# Side-chain swaps in a nanobody against an FeS cluster biogenesis protein

The target is an FeS cluster biogenesis domain-containing protein from Nitrososphaera sp., and the binder is a 118-residue nanobody.

Target sequence: MVRITVSPDAARYLIRKMKRPNVIVYRDIFRAKRGSVFILRVRAADGREPGGQFEASDHAGVTVWVESEFLRRLAPGEGISIGLDRGLIKSLKVEMASERISALA

Starting nanobody: QVQLVESGGGLVQPGGSLRLSCAASGFTLGSYRVNWYRQVPGQGLEWVTSISTGGSTYYADSVKGRFTVSRDNPKSTVSLQMNSLKPEDTGVYYCMALRQGRRVIMHWGQGTQVTVSS

Predicted complex (target, then binder):
């Protein structure tokens, strides 16, 4: 099972801003000479579900949608966390915890 | 332009050995965790092994004691030494380089075929 967390500050931010907070985690695909490369990105959407193949789960009052192709490529025990970037403009961030594979491998 | 390329696959008899290589060009592999996966046609990806940025290694139970993963950061390569190969190890082997933290970047190779057969 892929582990997904939403930080308390991200959850509060989303719930205050939206009636039906959705968080969409997707691949932003870039050109590679051989193979493929992407950056994992996150955005919020009020009430809108993503098109295509995504898997949903509920966390802290927020529905998190993650692209199925990304999930299929994770090692056991890998997961993602959704947080709040507190720069000049608040925005969501998605991160993966480093060195966490051993708990399930 | 960037690429991640597997090499070293081939046909080998049961009990034999192969050494796979995963090489990065256009970027440096030192800040990346590298995972190896394998896939048999018609089945999902199977995680095989991982090596962290700091060199810690992790193995699926099915390969522990037979496979060894290592990295050479100056050369931007990761190697997978596969010993005591079994027919069950047959598949396309993929390396995937993952930068964790605040900007998650994933590079994915095209794969190299490993066939273990009499």
């Amino acid at each position: 099972m892929v582990r997904i967390t939403v930080s308390p500050d991200a959850a509060r931010y989303l719930i205050r801003k939206m009636k039906r907070p959705n968080v969409i985690v997707y691949r932003d695909i870039f050109r590679a000479k051989r193979g493929s490369v992407f950056i994992l990105r996150v955005r919020a959407a009020d009430g809108r579900e993503p098109g295509g193949q995504f898997e949903a789960s509920d966390h802290a009052g927020v529905t998190v949608w993650v692209e199925s192709e990304f999930l299929r490529r994770l090692a056991p025990g890998e997961g993602i966390s959704i947080g709040l970037d507190r720069g000049l403009i608040k925005s969501l961030k998605v991160e993966m915890a480093s060195e966490r594979i051993s708990a399930l491998a | 332009q960037v690429q991640l390329v597997e090499s070293g696959g081939g046909l080998v008899q049961p009990g034999g050995s192969l050494r796979l290589s995963c090489a990065a060009s256009g970027f440096t592999l030192g800040s990346y965790r590298v995972n190896w996966y394998r896939q048999v046609p018609g089945q999902g990806l199977e995680w095989v092994t991982s090596i962290s940025t700091g060199g810690s290694t992790y193995y699926a139970d099915s390969v522990k004691g037979r496979f060894t993963v290592s990295r050479d950061n100056p050369k931007s390569t990761v190697s997978l030494q596969m010993n005591s190969l079994k027919p069950e190890d047959t598949g396309v082997y993929y390396c995937m380089a993952l930068r964790q933290g605040r900007r998650v970047i994933m590079h994915w190779g095209q794969g190299t075929q490993v066939t273990v057969s009499s």

The site comprises a target strand spanning Ser36 to Arg41, along which the nanobody's CDR3 pairs, and nearby target residues including Phe70, Arg73, Glu78 and Met96. Numbering is sequential along each chain and follows no antibody scheme. All structures and effects on binding are computed predictions, not measurements.

## Q100S/V104M/I105F

In the starting CDR3, Gln100 touches target Met96 and bonds to the Ala97 backbone, Val104 pairs with target Leu40, and Ile105 grazes the strand. It would seem that these swaps leave predicted affinity far lower. No reliable complex emerges, so no single swap can be blamed.

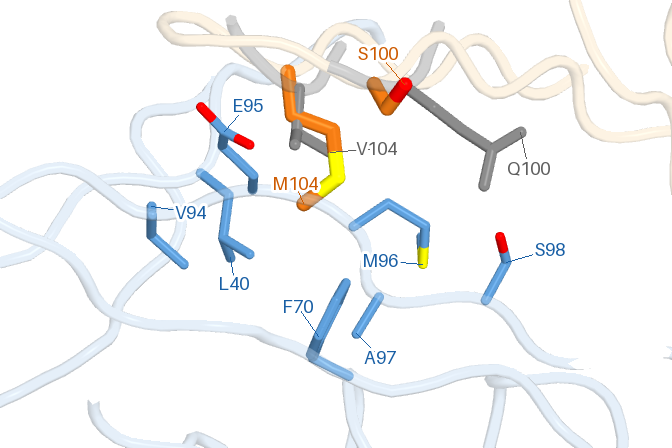
V104M and Q100S beside target Leu40 and Met96, with old side chains gray, new ones orange and target residues blue. The close-ups each come from a single predicted structure, whose polar contacts are dashed; a bond that most other predictions lack is treated as absent in the text.

## M106E

Binder Met106, in CDR3, pairs backbones with target Phe38 and rests against Phe38 and Phe70. Relative to the current lead, predicted binding persists about unchanged, and the swap is dropped. The pose shifts: Glu106 pairs with target Ser36 and forms a salt bridge with Arg73, perhaps offsetting lost hydrophobic contact.

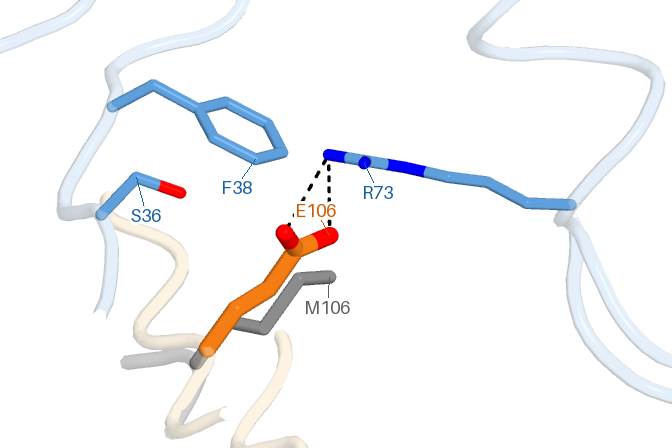
M106E near target Ser36, Phe38 and Arg73, with the old binder laid onto the new pose.

## M106F

The same methionine, lying against target Phe38 and Phe70, now becomes aromatic. The variant is predicted to perform far better than the current lead and replaces it. Phe106 keeps the backbone pairing and both aromatic neighbours while also reaching target Met96, so the ring probably fills this hydrophobic patch more completely.

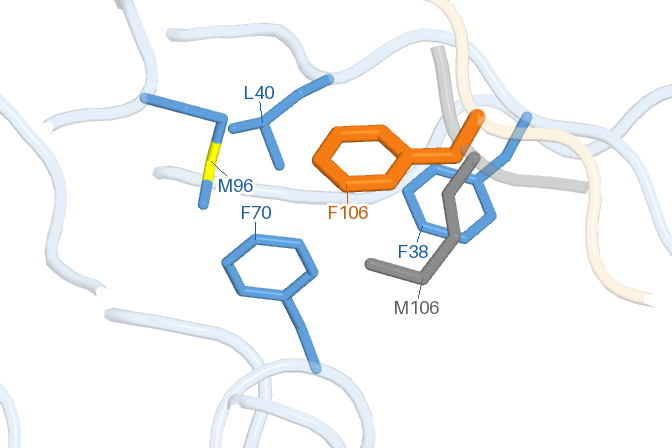
M106F among target Phe38, Leu40, Phe70 and Met96.

## Q100R/R103D/F106P

Binder Gln100 contacts target Met96, Arg103 lies on target Ile39 near the like-charged Arg41, and Phe106 occupies the patch. These swaps appear to leave predicted affinity far lower. No dependable pose results. Proline lacks both the aromatic ring and the amide hydrogen used in strand pairing, making it a plausible cause.

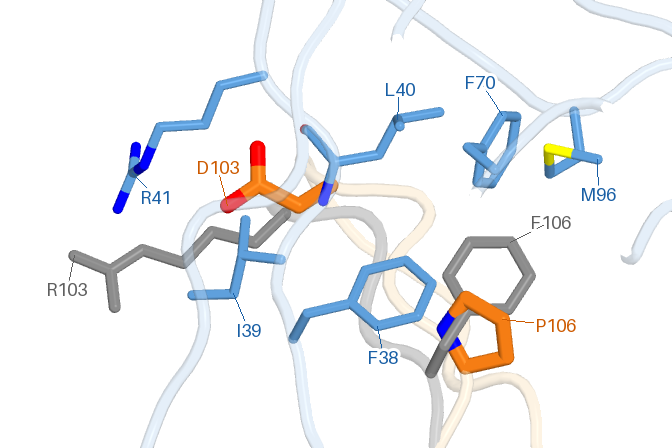
F106P and R103D near target Phe38 and Arg41, with the variant laid onto the earlier pose.

## L98D/V104Y/F106A

Within CDR3, Leu98 and Phe106 both touch target Met96, while Val104 sits on target Leu40. Relative to the current lead, modelled binding deteriorates sharply. The nanobody's placement becomes uncertain; an emptied patch, a charge beside methionine or crowding by tyrosine could each contribute.

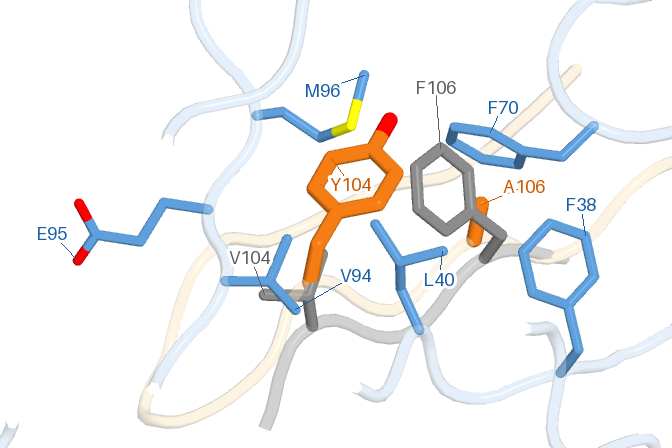
V104Y and F106A near target Phe38 and Leu40, with the variant laid onto the earlier pose.

## S50N/M96I/R103W

Binder Ser50, in CDR2, has no steady partner, the binder's own Met96 grazes target Glu78, and Arg103 meets target Ile39. The variant is predicted to perform far worse than the current lead. It finds no settled pose, which these modest former contacts do not explain.

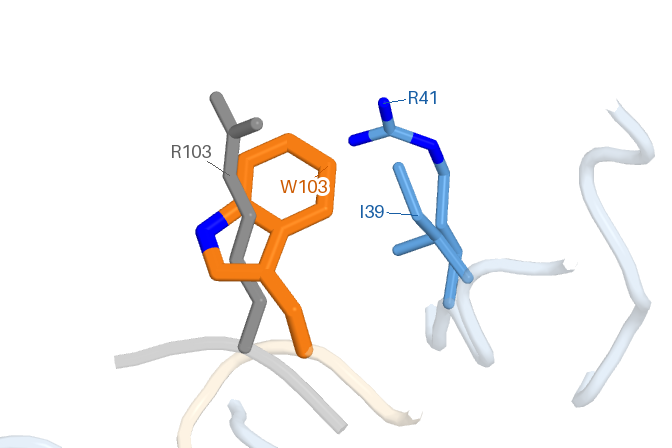
R103W beside target Ile39 and Arg41.

## R33K/L98W/R103Y

Binder Arg33, in CDR1, has no stable contact in the current lead; Leu98 touches target Met96, and Arg103 lies near target Arg41. It would seem that the swaps leave predicted affinity higher, and all are carried forward. Binder Lys33 forms a salt bridge with target Glu78, Trp98 hydrogen-bonds to Glu78 while covering target Met96 and Ser98, and Tyr103 retains target Ile39. Broader packing and relief of charge repulsion may both help, though neither is isolated.

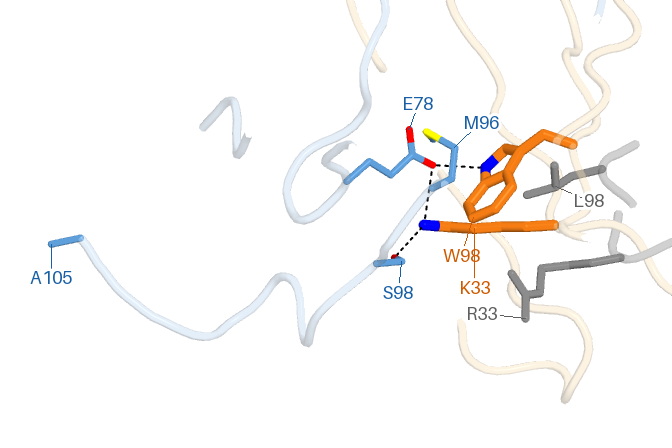
L98W and R33K near target Glu78, Met96 and Ser98.

## Y103F/I105V/F106D

Binder Tyr103 touches target Ile39, Ile105 spans target Val37 and Ile39, and Phe106 fills the patch, now including target Leu40. Against the current lead, computed binding deteriorates greatly. Asp106 moves to target Ser36 and Arg73 in a shifted pose, as glutamate did. That salt bridge may compensate for losing methionine but not phenylalanine.

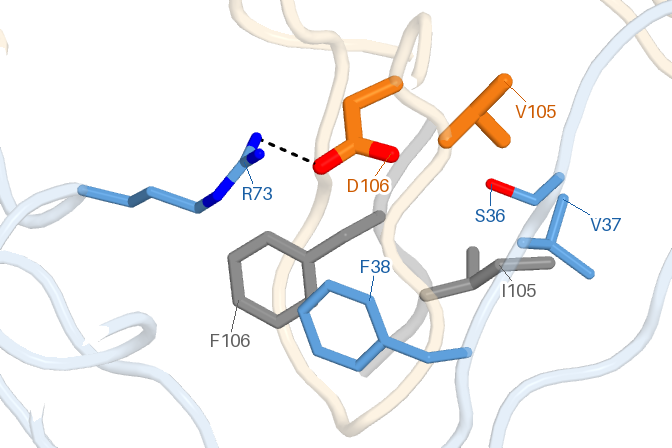
F106D and I105V near target Ser36, Val37 and Arg73, with the old binder laid onto the new pose.

## Y58Q/F106Y/H107F

Binder Tyr58, in CDR2, touches target Ile101, Phe106 sits in the patch, and His107 rests on target Val37. The variant is expected to perform far worse than the current lead. Gln58 and Phe107 keep their partners, but Tyr106 loses target Leu40 and Met96, suggesting that its hydroxyl fits the nonpolar patch poorly.

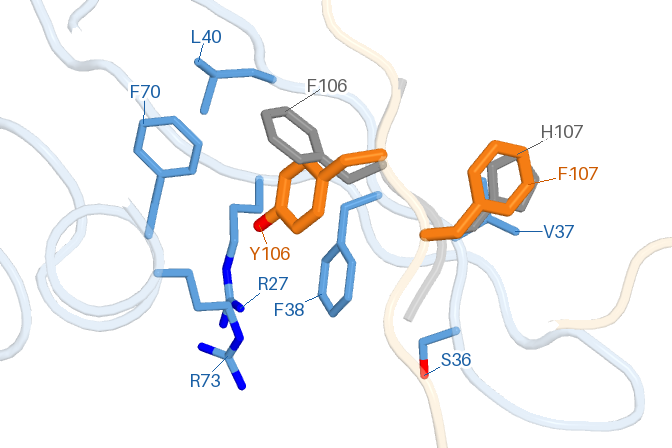
F106Y and H107F near target Val37, Phe38 and Phe70.

## V104N/F106Y/H107N

Binder Val104, Phe106 and His107 line the target strand at Leu40, Phe38 and Val37, respectively. These swaps seem to leave modelled affinity far lower. No trustworthy pose remains, possibly because each adds polarity against a hydrophobic surface.

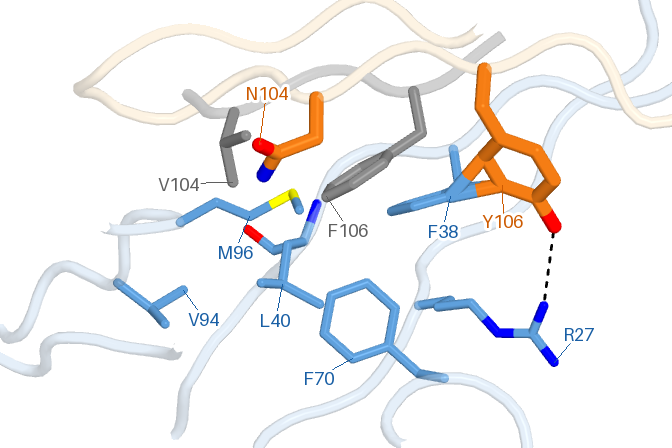
F106Y and V104N near target Phe38, Leu40 and Met96.

## K33Y/I105T/F106Y

Binder Lys33 bonds to target Glu78 and Ser98, Ile105 covers target Val37 and Ile39, and Phe106 holds the patch. Relative to the current lead, predicted binding falls steeply. The complex is unresolved. Tyr106 recurs in these losses and is a reasonable suspect, although never tested alone.

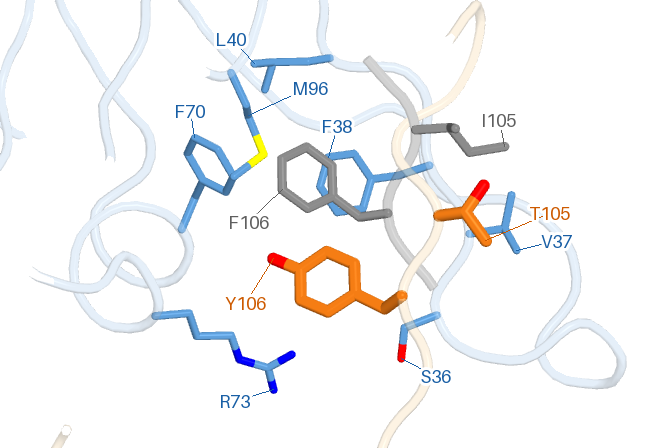
F106Y and I105T near target Val37, Phe38 and Phe70.

## Y58F/W98F/Q100N

Before this step, binder Tyr58 touches target Ile101, Trp98 bonds to target Glu78, and Gln100 bonds to the target's Met96 backbone. The variant is predicted to perform on par with the current lead, which stays. Phe98 loses the hydrogen bond but still meets target Glu78 and Met96, while Asn100 adds packing against that methionine; gains and losses may cancel.

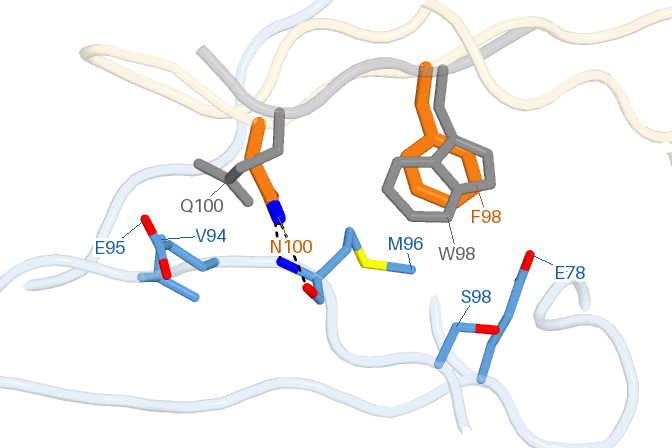
W98F and Q100N near target Glu78, Glu95 and Met96.

## K33Q/Q100N/V104A

Binder Lys33 pairs with target Glu78, Gln100 contacts target Glu95 and Met96, and Val104 touches target Leu40 and Met96. It would seem that these swaps leave computed affinity higher, and the variant becomes the current lead. Gln33 gives up the salt bridge, Asn100 adds packing against target Met96, Ala104 keeps its pairing with Leu40, and binder Trp108 gains target Phe38. Shorter side chains may let CDR3 settle closer, but no single swap earns the credit.

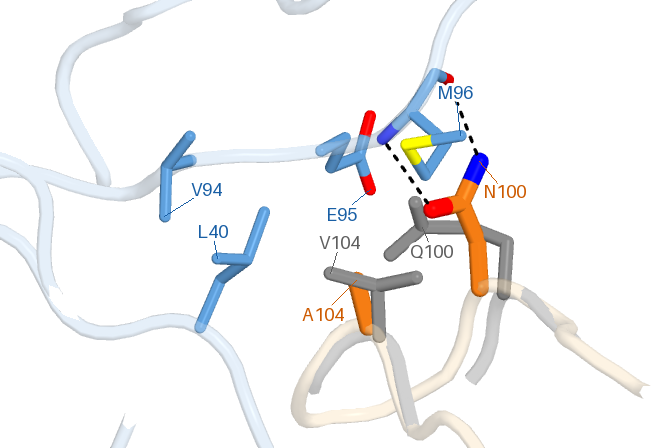
V104A and Q100N near target Leu40, Glu95 and Met96.

## T53S/I105Y/F106M

Binder Thr53, in CDR2, makes no lasting contact, Ile105 spans target Val37 and Ile39, and Phe106 occupies the patch. Relative to the current lead, predicted binding deteriorates. Tyr105 loses target Val37, whereas Met106 keeps the ring's partners, though a flexible chain may engage them less well.

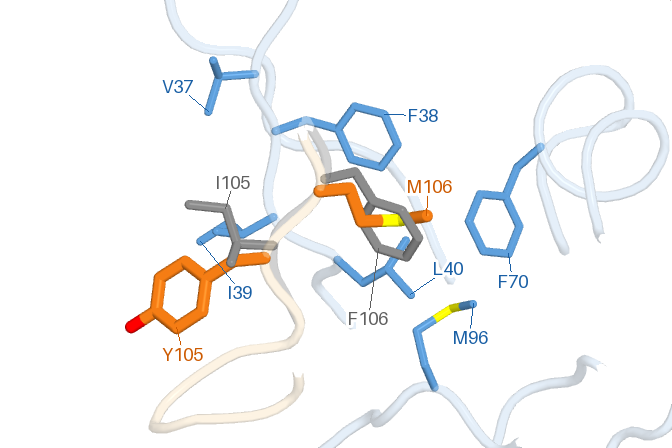
F106M and I105Y near target Val37, Phe38 and Ile39.

## Y58R/W98L/F106H

Binder Tyr58 now touches target Leu104, Trp98 covers target Glu78, Met96 and Ser98, and Phe106 pairs with target Phe38. The variant is predicted to fare far worse than the current lead. It docks differently, with Arg58 at target Glu78, Leu98 at target Ile39 and His106 at target Phe30. Losing both large hydrophobic side chains probably undoes the original fit.

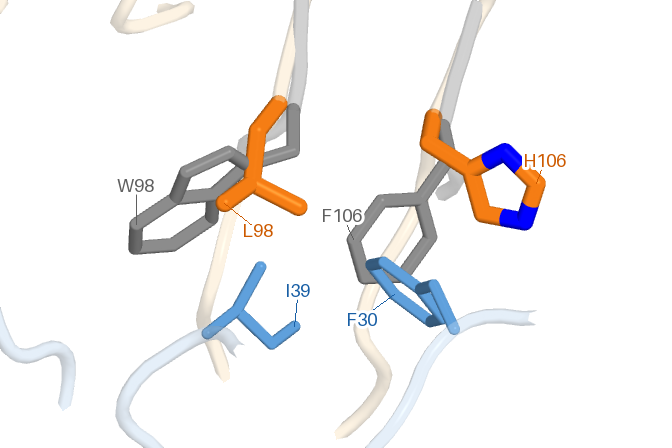
F106H and W98L near target Phe30 and Ile39, with the old binder laid onto the new pose.

## Y58R/A104V/F106M

Binder Tyr58 rests on target Leu104, Ala104 on target Leu40, and Phe106 in the patch. These swaps appear to leave predicted affinity lower. Arg58 bonds to the target backbone at Pro76 and Glu99, and Val104 reaches target Glu95 and Met96, but binder Met106 and Asn100 do not pack against that methionine. Loss of the ring is a likely contributor, given the earlier isolated comparison.

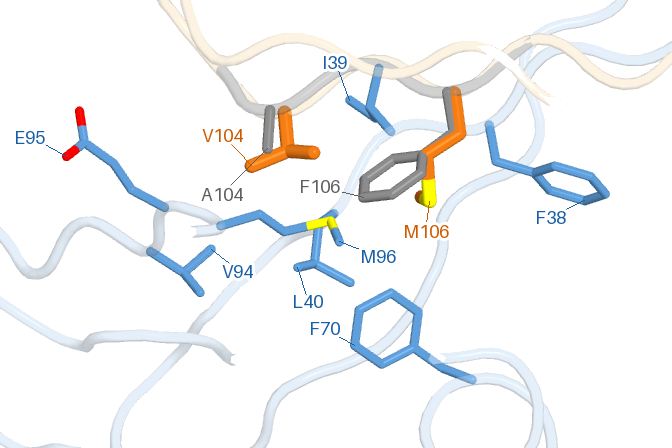
F106M and A104V near target Phe38, Leu40 and Met96.

## The design carrying R33Q/L98W/Q100N/R103Y/V104A/M106F

The best design overall comes from the K33Q/Q100N/V104A step. Its interface is confidently modelled, and its predicted binding is far better than the starting nanobody's.

Final sequence: QVQLVESGGGLVQPGGSLRLSCAASGFTLGSYQVNWYRQVPGQGLEWVTSISTGGSTYYADSVKGRFTVSRDNPKSTVSLQMNSLKPEDTGVYYCMAWRNGRYAIFHWGQGTQVTVSS

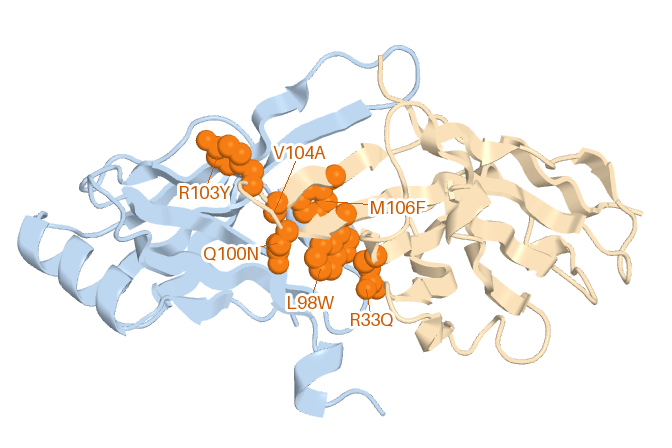
The final complex, with the target pale blue, the binder pale orange and side chains that differ from the start as orange spheres.

The predictions favor a CDR3 whose backbone pairs at positions 104, 106 and 108 with target Leu40, Phe38 and Ser36. The clearest preference is phenylalanine at binder position 106, against target Phe38, Leu40, Phe70 and Met96. Combined swaps more tentatively support an aromatic residue at binder position 98, asparagine at 100, tyrosine at 103, a small nonpolar residue at 104 and isoleucine at 105. A salt bridge from binder position 33 appears dispensable. Binder Asn35, Tyr37, Leu45 and Trp47, never varied, hold the target segment from Arg73 to Glu78.

The predictions chiefly disfavor replacing binder Phe106, since every variant that does so fares worse, albeit always alongside other swaps. Bulky or polar residues at binder position 104 also appear only in poorly performing combinations and seem best avoided.